Interviewer: The target is a NarL/FixJ family DNA-binding response regulator from Hymenobacteraceae, possibly just one domain: MQLSIAQIIGKQIAVLDVDGLKVYEKLQESYKPHEKIVLSFEGLRHVTSAFLNAALGRFLLSTPQPEEAKSAIELNGIDNRAILNKVNEIYKLALDPKAREIRENARNQELGIHE

The starting design is a 67-residue minibinder: SKKRKRFDAEDDDDEDIELDDFDLDFDEEYRINRRVYREFKRRGGKDEEEFVKYLRKSYREVVRRRQ

In silico complex, binder last:
């Protein structure tokens, strides 16, 4: 399945965190553990850490197995090393054992009535 | 007027530097993005190219202050 960031947000500027949330929602709707998602950066002129964190960072932190979720997403059309570096930093933060532990503790508290 | 369009020529210089190429770490960029966005919305801003110009100016100011 292929998702176009520019089509999802309707523009070439991926700067605002509110636009990242649109991409996050599409990732949630499309994600299945056994399917690959190709997320395309084609056509974007500007990308910021705020956008990437709201889209990719949030998506990985919303899953019980962020390594599996990361592996299900293939990034395409990144032609700027700075954007790739930002993505890699977001992956590091989302997959950090401390960050995962904090997220799981908060989720367990929120869902404590289900256990 | 003086040799500078006091506000426009400075923006022209900054347009040669890609937004992604400023020497900022992830946390700095994130904080600046949030601050500039909040101010932009408070002023009723809707034009995202204008937001990018404000963001670039803020990045430049932070980098310049380190020097």
């Amino acid at each position: 399945m292929q998702l176009s960031i520019a089509q999802i947000i309707g523009k070439q500027i991926a700067v605002l965190d509110v636009d990242g949330l649109k991409v996050y929602e599409k990732l949630q709707e499309s994600y299945k553990p056994h399917e690959k998602i190709v997320l395309s950066f084609e056509g974007l002129r500007h990308v910021t850490s705020a956008f990437l964190n709201a889209a990719l960072g949030r998506f990985l932190l919303s899953t019980p197995q962020p390594e599996e979720a990361k592996s299900a997403i293939e990034l395409n059309g990144i032609d700027n090393r700075a954007i790739l570096n930002k993505v890699n930093e977001i992956y590091k933060l989302a997959l950090d054992p401390k960050a995962r532990e904090i997220r799981e503790n908060a989720r367990n508290q929120e869902l404590g009535i289900h256990e | 007027s003086k040799k500078r369009k006091r506000f426009d020529a400075e923006d022209d210089d900054d347009e040669d530097i890609e937004l992604d190429d400023f020497d900022l770490d992830f946390d700095e960029e994130y904080r600046i993005n949030r601050r500039v966005y909040r101010e932009f919305k408070r002023r009723g801003g809707k034009d995202e190219e204008e937001f990018v110009k404000y963001l670039r100016k803020s990045y430049r100011e932070v980098v310049r202050r380190r020097q």

How does it sit on the target?

Designer: It has no reliable placement. All the structures and binding outcomes here are predictions, with no measurements behind them.

Interviewer: Is the binder mutant p.Glu49Gln, in helix 2, worth pursuing?

Designer: Glu49 has no assignable partner, and predicted binding is about unchanged. The mutant still finds no definite position, so the starting design remains the parent.

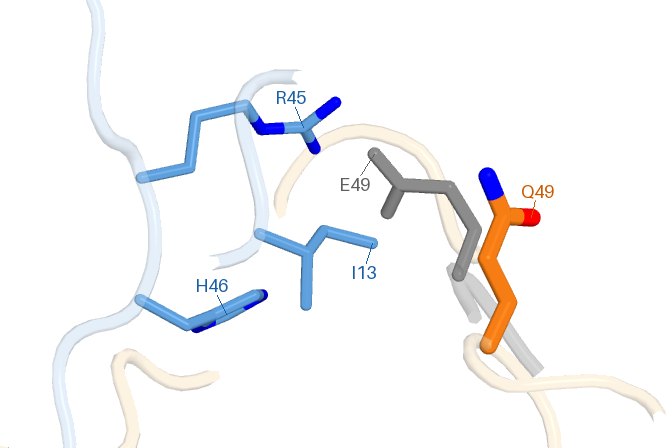
p.Glu49Gln, with the old side chain gray, the new one orange, and target Ile13, Arg45 and His46 blue. In every panel, a dashed line is a polar contact in that particular model; the description keeps to bonds found in a majority of the models.

Interviewer: Is p.Tyr37Leu, in helix 1, a help, a hindrance or neither?

Designer: Tyr37's contacts are likewise unknown, and the prediction says neither, really. Leu37 rests against target Asp17, apparently to little benefit, and the parent stays.

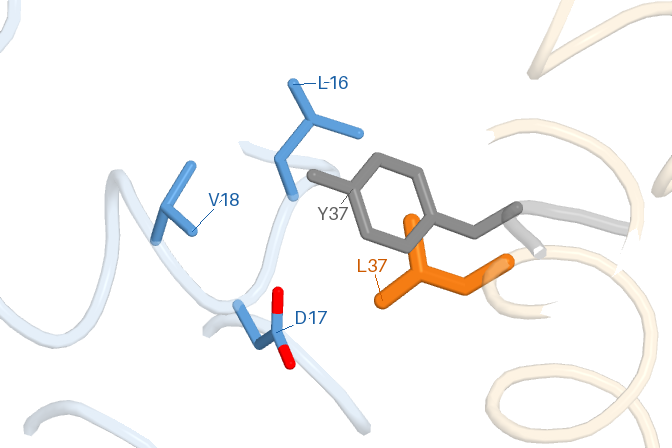
p.Tyr37Leu with target Leu16, Asp17 and Val18.

Interviewer: Which way does affinity move with p.Tyr30Ala, at another helix 1 tyrosine without a defined partner?

Designer: Sharply upward, in the prediction. Ala30 sits against target Asp17 in a binder that now has a defined position. Probably the small methyl group allows a close approach that the bulky ring obstructs. This becomes the parent.

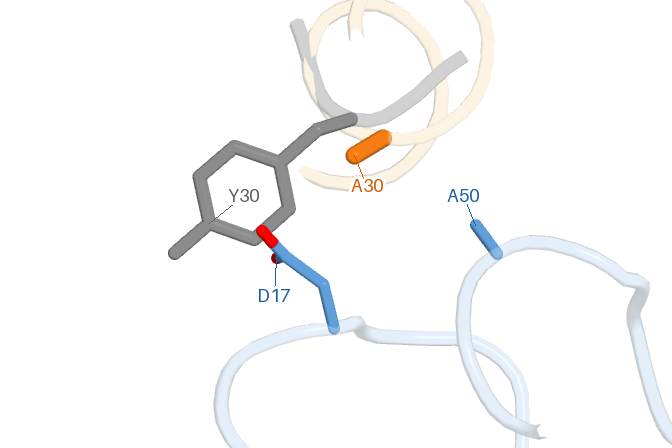
p.Tyr30Ala with target Asp17 and Ala50, the old binder overlaid on the new pose.

Interviewer: On this parent, does p.Glu49Gln make the binder stick better?

Designer: Here Glu49 forms a salt bridge with target Arg45, and both packs against and hydrogen-bonds to target His46. Yes, replacing it improves predicted binding, and the mutation is kept. Gln49 only grazes that histidine. The binder shifts, its Asn33 gaining a hydrogen bond to target Thr48 and its Glu48 losing packing against target Gln12. The local losses don't explain the gain; the repositioning might.

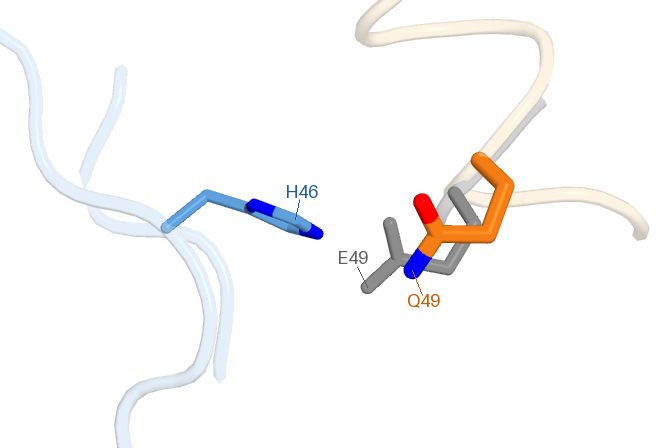
p.Glu49Gln with target His46, the old binder overlaid on the new pose.

Interviewer: Is p.Phe26Ile worth pursuing?

Designer: Phe26, in helix 1, lies against target Ser49, Asn53, Ile90 and Leu93. Computed binding hardly changes, so the parent stays. Ile26 keeps only the serine and asparagine contacts, which suggests that reaching the hydrophobic pair is dispensable.

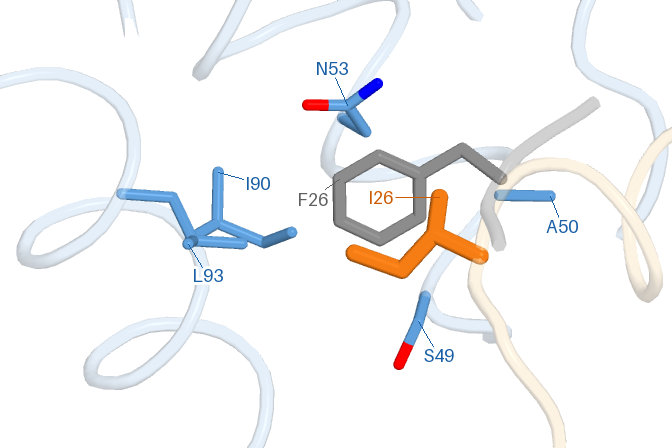
p.Phe26Ile with target Ser49, Asn53, Ile90 and Leu93.

Interviewer: What is your verdict on combining p.Glu18Asp, p.Phe26Ile, p.Glu28Leu and p.Val52Ile?

Designer: Glu18 in the loop and Glu28 in helix 1 have no lasting contacts, Phe26 sits as described, and Val52 in helix 2 meets target His46. The set is a predicted help and becomes the parent. Ile52 reaches target Ile13 as well as His46, Ile26 touches target Ser49 and Asn53, and Asp18 and Leu28 remain free. Binder Arg34 also gains packing against target Asp17. Isoleucine's extra carbon at 52 may improve the hydrophobic fit, but no single mutation can take the credit.

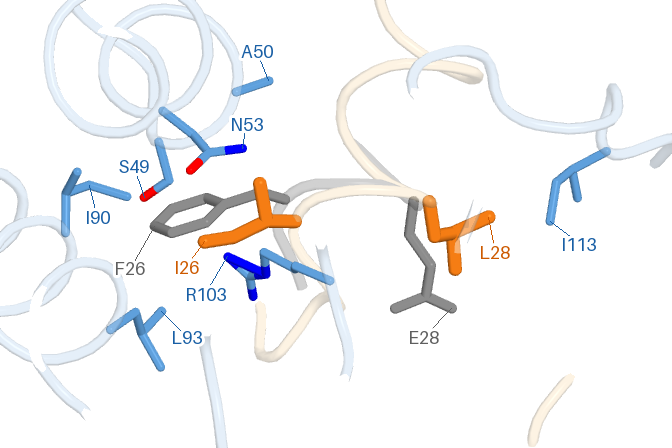
p.Phe26Ile and p.Glu28Leu with target Ser49, Asn53, Ile90 and Leu93, the old binder overlaid on the new pose.

Interviewer: Leu28 has no steady partner, then. Where does affinity go with p.Leu28Tyr?

Designer: Downward, as modelled, so leucine stays. Tyr28 has no steady partner either, though the binder shifts and its Glu48 meets target Lys11. The contacts leave this loss unexplained.

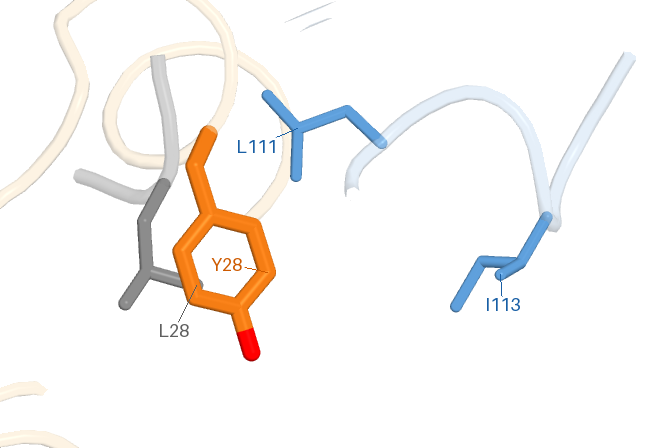
p.Leu28Tyr with target Leu111 and Ile113.

Interviewer: Does p.Ile52Asn, at the residue touching target Ile13 and His46, tighten binding?

Designer: No, predicted binding is far worse. Asn52 keeps the histidine but loses the isoleucine. The binder moves, breaking the salt bridge from its Asp20 to target Lys86. A polar amide is probably a poor neighbor for the target's hydrophobic Ile13.

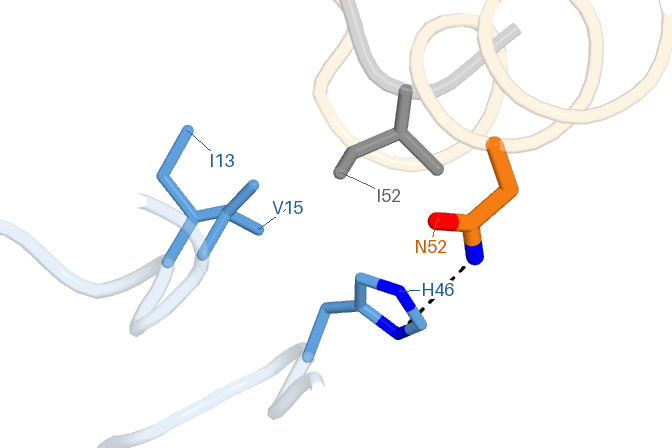
p.Ile52Asn with target Ile13, Val15 and His46.

Interviewer: Is a mutant with p.Asp27Tyr, p.Asn33Ile, p.Arg34Lys and p.Phe51Met worth pursuing?

Designer: In helix 1, Asp27 has no stable contact, Asn33 hydrogen-bonds to the backbone of target Val15, and Arg34 forms a salt bridge with target Asp17. Phe51, in helix 2, packs against target Ile13 and Val15. No, it is expected to bind far worse, and it has no dependable placement. Isoleucine's side chain cannot make asparagine's hydrogen bond, which may contribute, but the effects can't be separated.

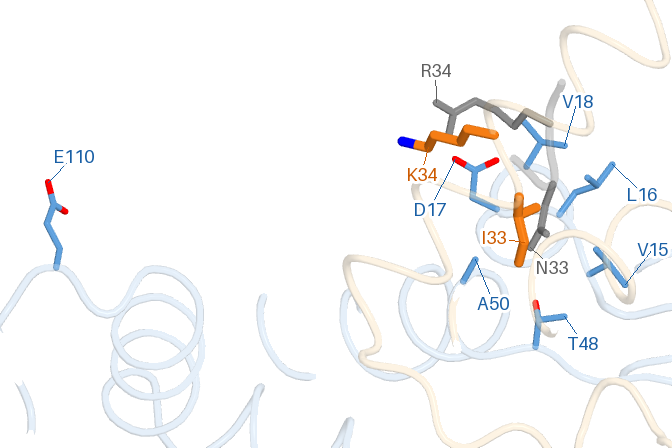
p.Asn33Ile and p.Arg34Lys with target Val15, Leu16, Asp17 and Thr48.

Interviewer: Does p.Asn33Gln alone, changing the partner of target Val15's backbone, help or hinder?

Designer: It is a large predicted hindrance. Gln33 still touches that valine, but hydrogen-bonds to target Thr48 instead, and binder Arg34 loses packing against target Asp17. The extra methylene seems to carry the amide past the backbone group that asparagine meets. Asn33 stays.

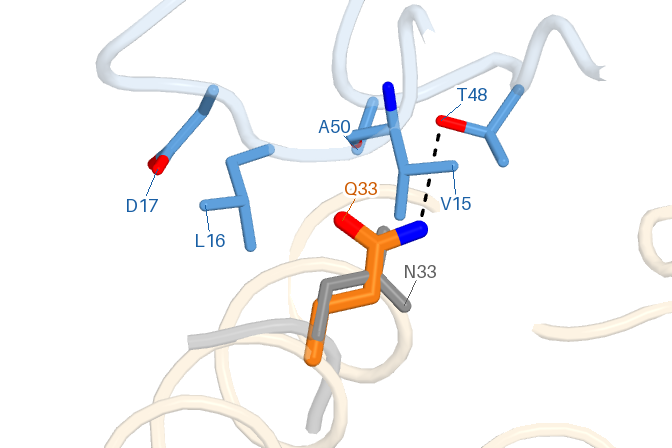
p.Asn33Gln with target Val15, Asp17 and Thr48.

Interviewer: Which direction does affinity take with p.Glu29Phe, p.Asn33His, p.Arg34Gln and p.Phe51Tyr?

Designer: Glu29, in helix 1, hydrogen-bonds to the backbone of target Ser49 and Ala50, while the others hold target Ile13, Val15 and Asp17 as before. Computed affinity falls steeply, and no clear binding position remains. Disturbing so many polar contacts together is a plausible cause, though blame can't be assigned individually.

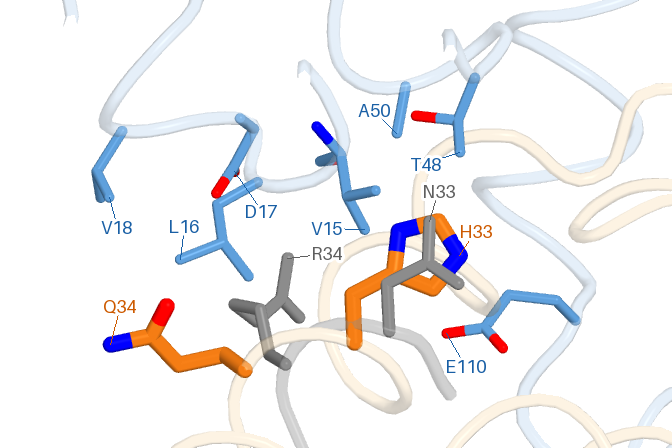
p.Asn33His and p.Arg34Gln with target Val15, Leu16, Asp17 and Ala50.

Interviewer: Binder Ile26 lies against target Ser49 and Asn53. Does p.Ile26Tyr improve the hold?

Designer: No, predicted binding worsens. Tyr26 adds target Ile90 and Leu93, while binder Ile52 loses target Ile13. Phenylalanine reaches the same residues without a penalty in an earlier parent, so the hydroxyl, perhaps awkward beside hydrophobic side chains, is a likelier cause than the ring.

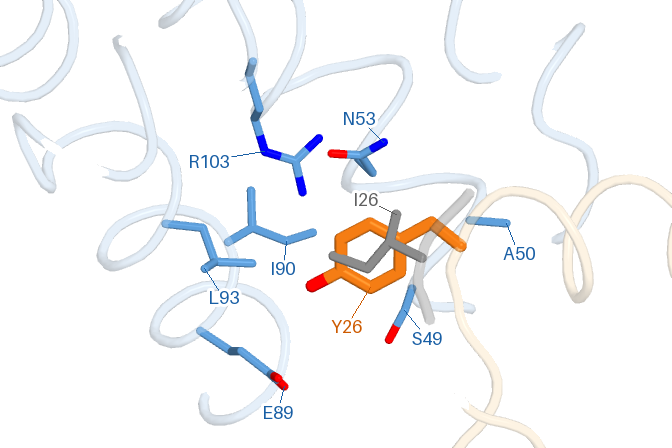
p.Ile26Tyr with target Ser49, Asn53, Ile90 and Leu93.

Interviewer: Is p.Phe51Gly, at the ring touching target Ile13 and Val15, worth pursuing?

Designer: No, it is modelled to bind worse. Gly51 makes no lasting contact, and gains elsewhere, including a salt bridge from binder Glu48 to target Lys11, don't compensate. Lost hydrophobic packing is the likely cost, and glycine may also loosen the helix.

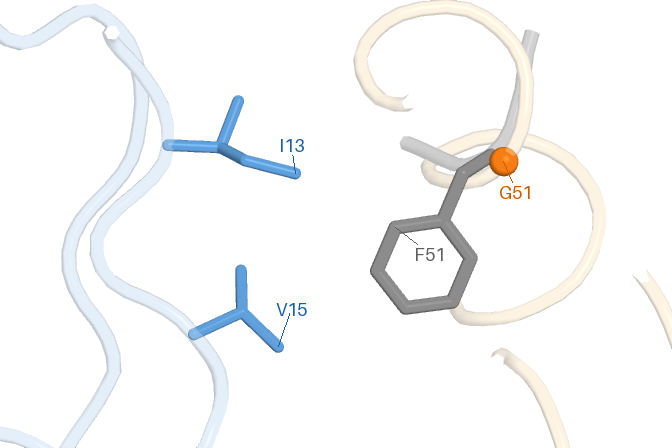
p.Phe51Gly with target Ile13 and Val15.

Interviewer: What is your verdict on p.Arg31Gln, p.Glu48Phe, p.Gln49Leu and p.Val62Asp together?

Designer: Arg31 and Val62 have no steady partners, and Gln49 brushes target Arg45. Glu48, in helix 2, hydrogen-bonds to the backbone of target Gln12 and packs against it and neighboring Ile13. The set is a major predicted hindrance, leaving no trustworthy pose. Phenylalanine cannot supply that hydrogen bond, but the other mutations may matter too.

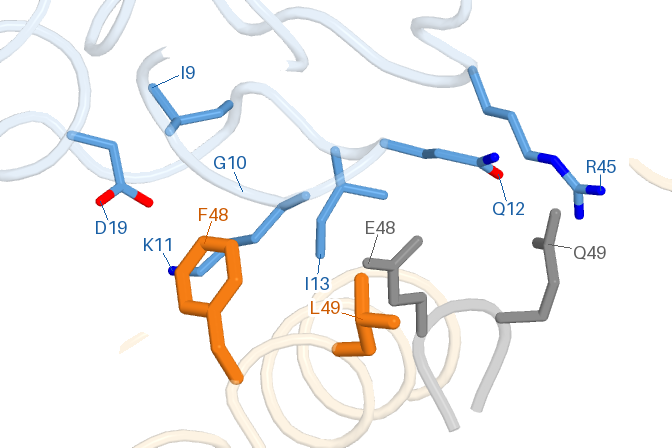
p.Glu48Phe and p.Gln49Leu with target Lys11, Gln12, Ile13 and Arg45, the mutant overlaid on the parent's pose.

Interviewer: Where does affinity move with p.Ala30Gly, p.Ile52Val, p.Leu55Phe and p.Tyr59Asn?

Designer: Ala30 meets target Asp17, and Ile52 meets target Ile13 and His46. Farther along helix 2, Leu55 and Tyr59 skim target Val15 and Thr48, respectively. Predicted affinity goes down, so the parent stays. The binder shifts and Phe55 settles against target Val15, His46 and Thr48, but Gly30 and Val52 make only glancing contacts and Asn59 has no steady one. Looser packing at the shortened side chains may outweigh the new ring's contribution.

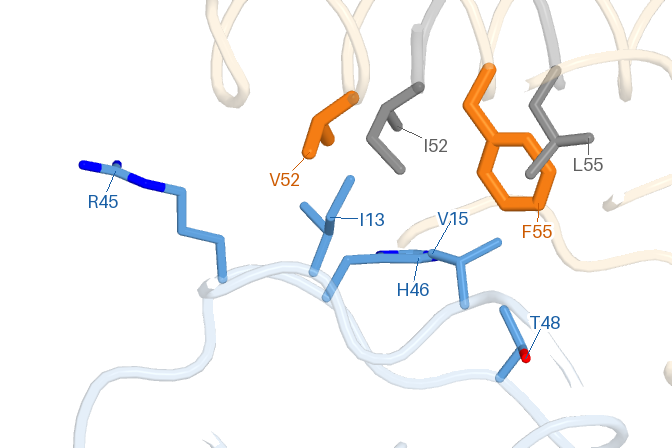
p.Ile52Val and p.Leu55Phe with target Ile13, Val15, His46 and Thr48.

Interviewer: Binder Glu29 bonds to the backbone of target Ser49 and Ala50. Does p.Glu29Gln make the binder stick better?

Designer: Yes, predicted binding improves, and this becomes the parent. Gln29 keeps the bond to target Ala50, gives up the one to Ser49, and adds packing against target Thr48. The binder's loop also engages: Leu19 and Asp20 meet that threonine, and Asp18 forms a salt bridge with target Lys86. Removing a negative charge may let this acidic loop settle closer.

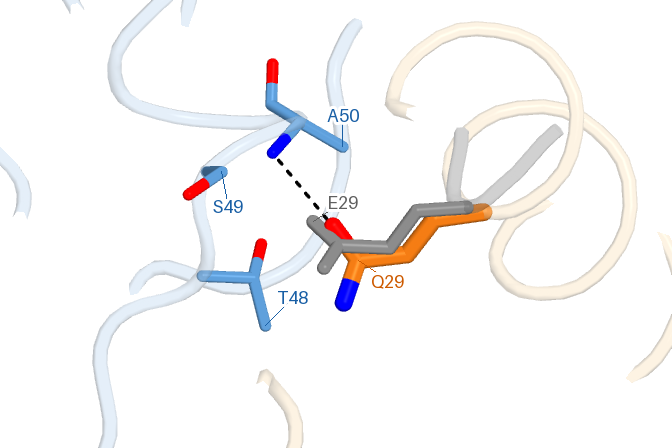
p.Glu29Gln with target Thr48, Ser49 and Ala50.

Interviewer: Is p.Asp12Glu worth pursuing?

Designer: Asp12 is a loop residue with no regular target contact. Expected binding is about the same, so the parent stays. Glu12 is equally unengaged, and keeping the charge away from the interface probably changes little.

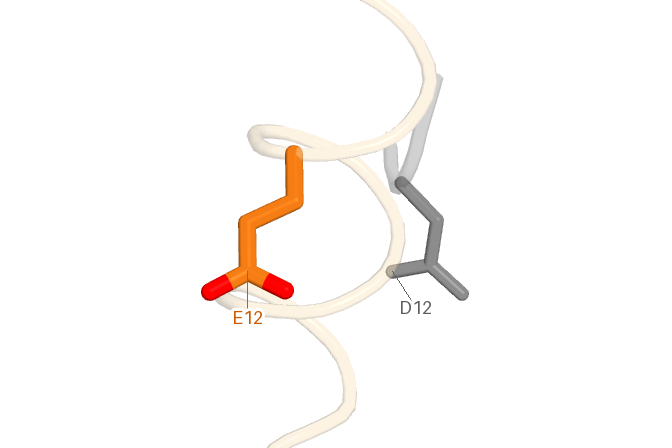
p.Asp12Glu, the old binder overlaid on the new pose, with no target residue near enough to draw.

Interviewer: Is p.Arg34Met a help, a hindrance or neither?

Designer: Arg34 packs against target Asp17 and pairs with its charge. The mutation is a predicted hindrance. Met34 touches target Leu16 and Val18 instead, and that hydrophobic contact apparently cannot replace the salt bridge.

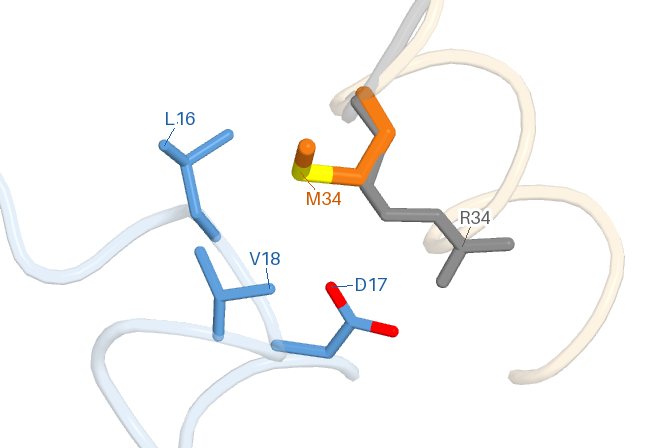
p.Arg34Met with target Leu16, Asp17 and Val18.

Interviewer: Which design comes out best overall?

Designer: The one carrying p.Glu18Asp, p.Phe26Ile, p.Glu28Leu, p.Glu29Gln, p.Tyr30Ala, p.Glu49Gln and p.Val52Ile. It has a confidently modelled interface and is predicted to bind far better than the start: SKKRKRFDAEDDDDEDIDLDDFDLDIDLQARINRRVYREFKRRGGKDEQEFIKYLRKSYREVVRRRQ

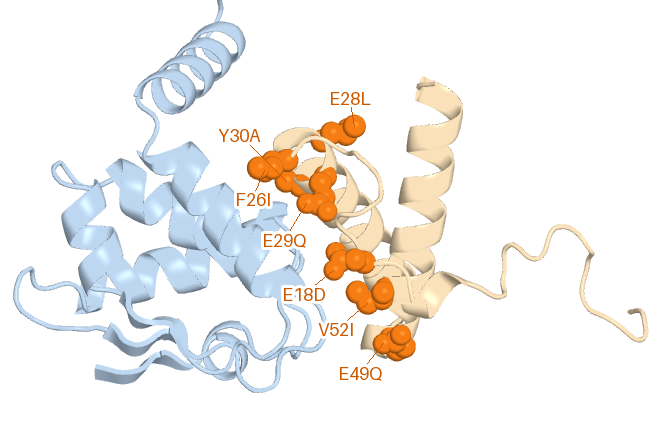
The whole final complex, with the target pale blue, the binder pale orange, and side chains that differ from the start as orange spheres.

Interviewer: What does this target want from a binder?

Designer: In helix 1, the predictions favor a small alanine at 30 and a positive arginine at 34, both against target Asp17. They favor neutral amides facing the target's backbone: binder Asn33 at target Val15, and binder Gln29 at target Ala50. Position 26 accepts isoleucine or phenylalanine.

In helix 2, they favor hydrophobic Phe51 and Ile52 over target Ile13, Val15 and His46, and glutamine over glutamate at 49. Binder Glu48 bonds to target Gln12's backbone, and the loop's Asp18 and Asp20 pair with target Lys86, though no mutant isolates their contributions.

The predictions argue against tyrosine at binder positions 26, 28 or 30, lengthening Asn33, trading Arg34's charge for methionine, stripping away Phe51's side chain, or putting polar asparagine at 52.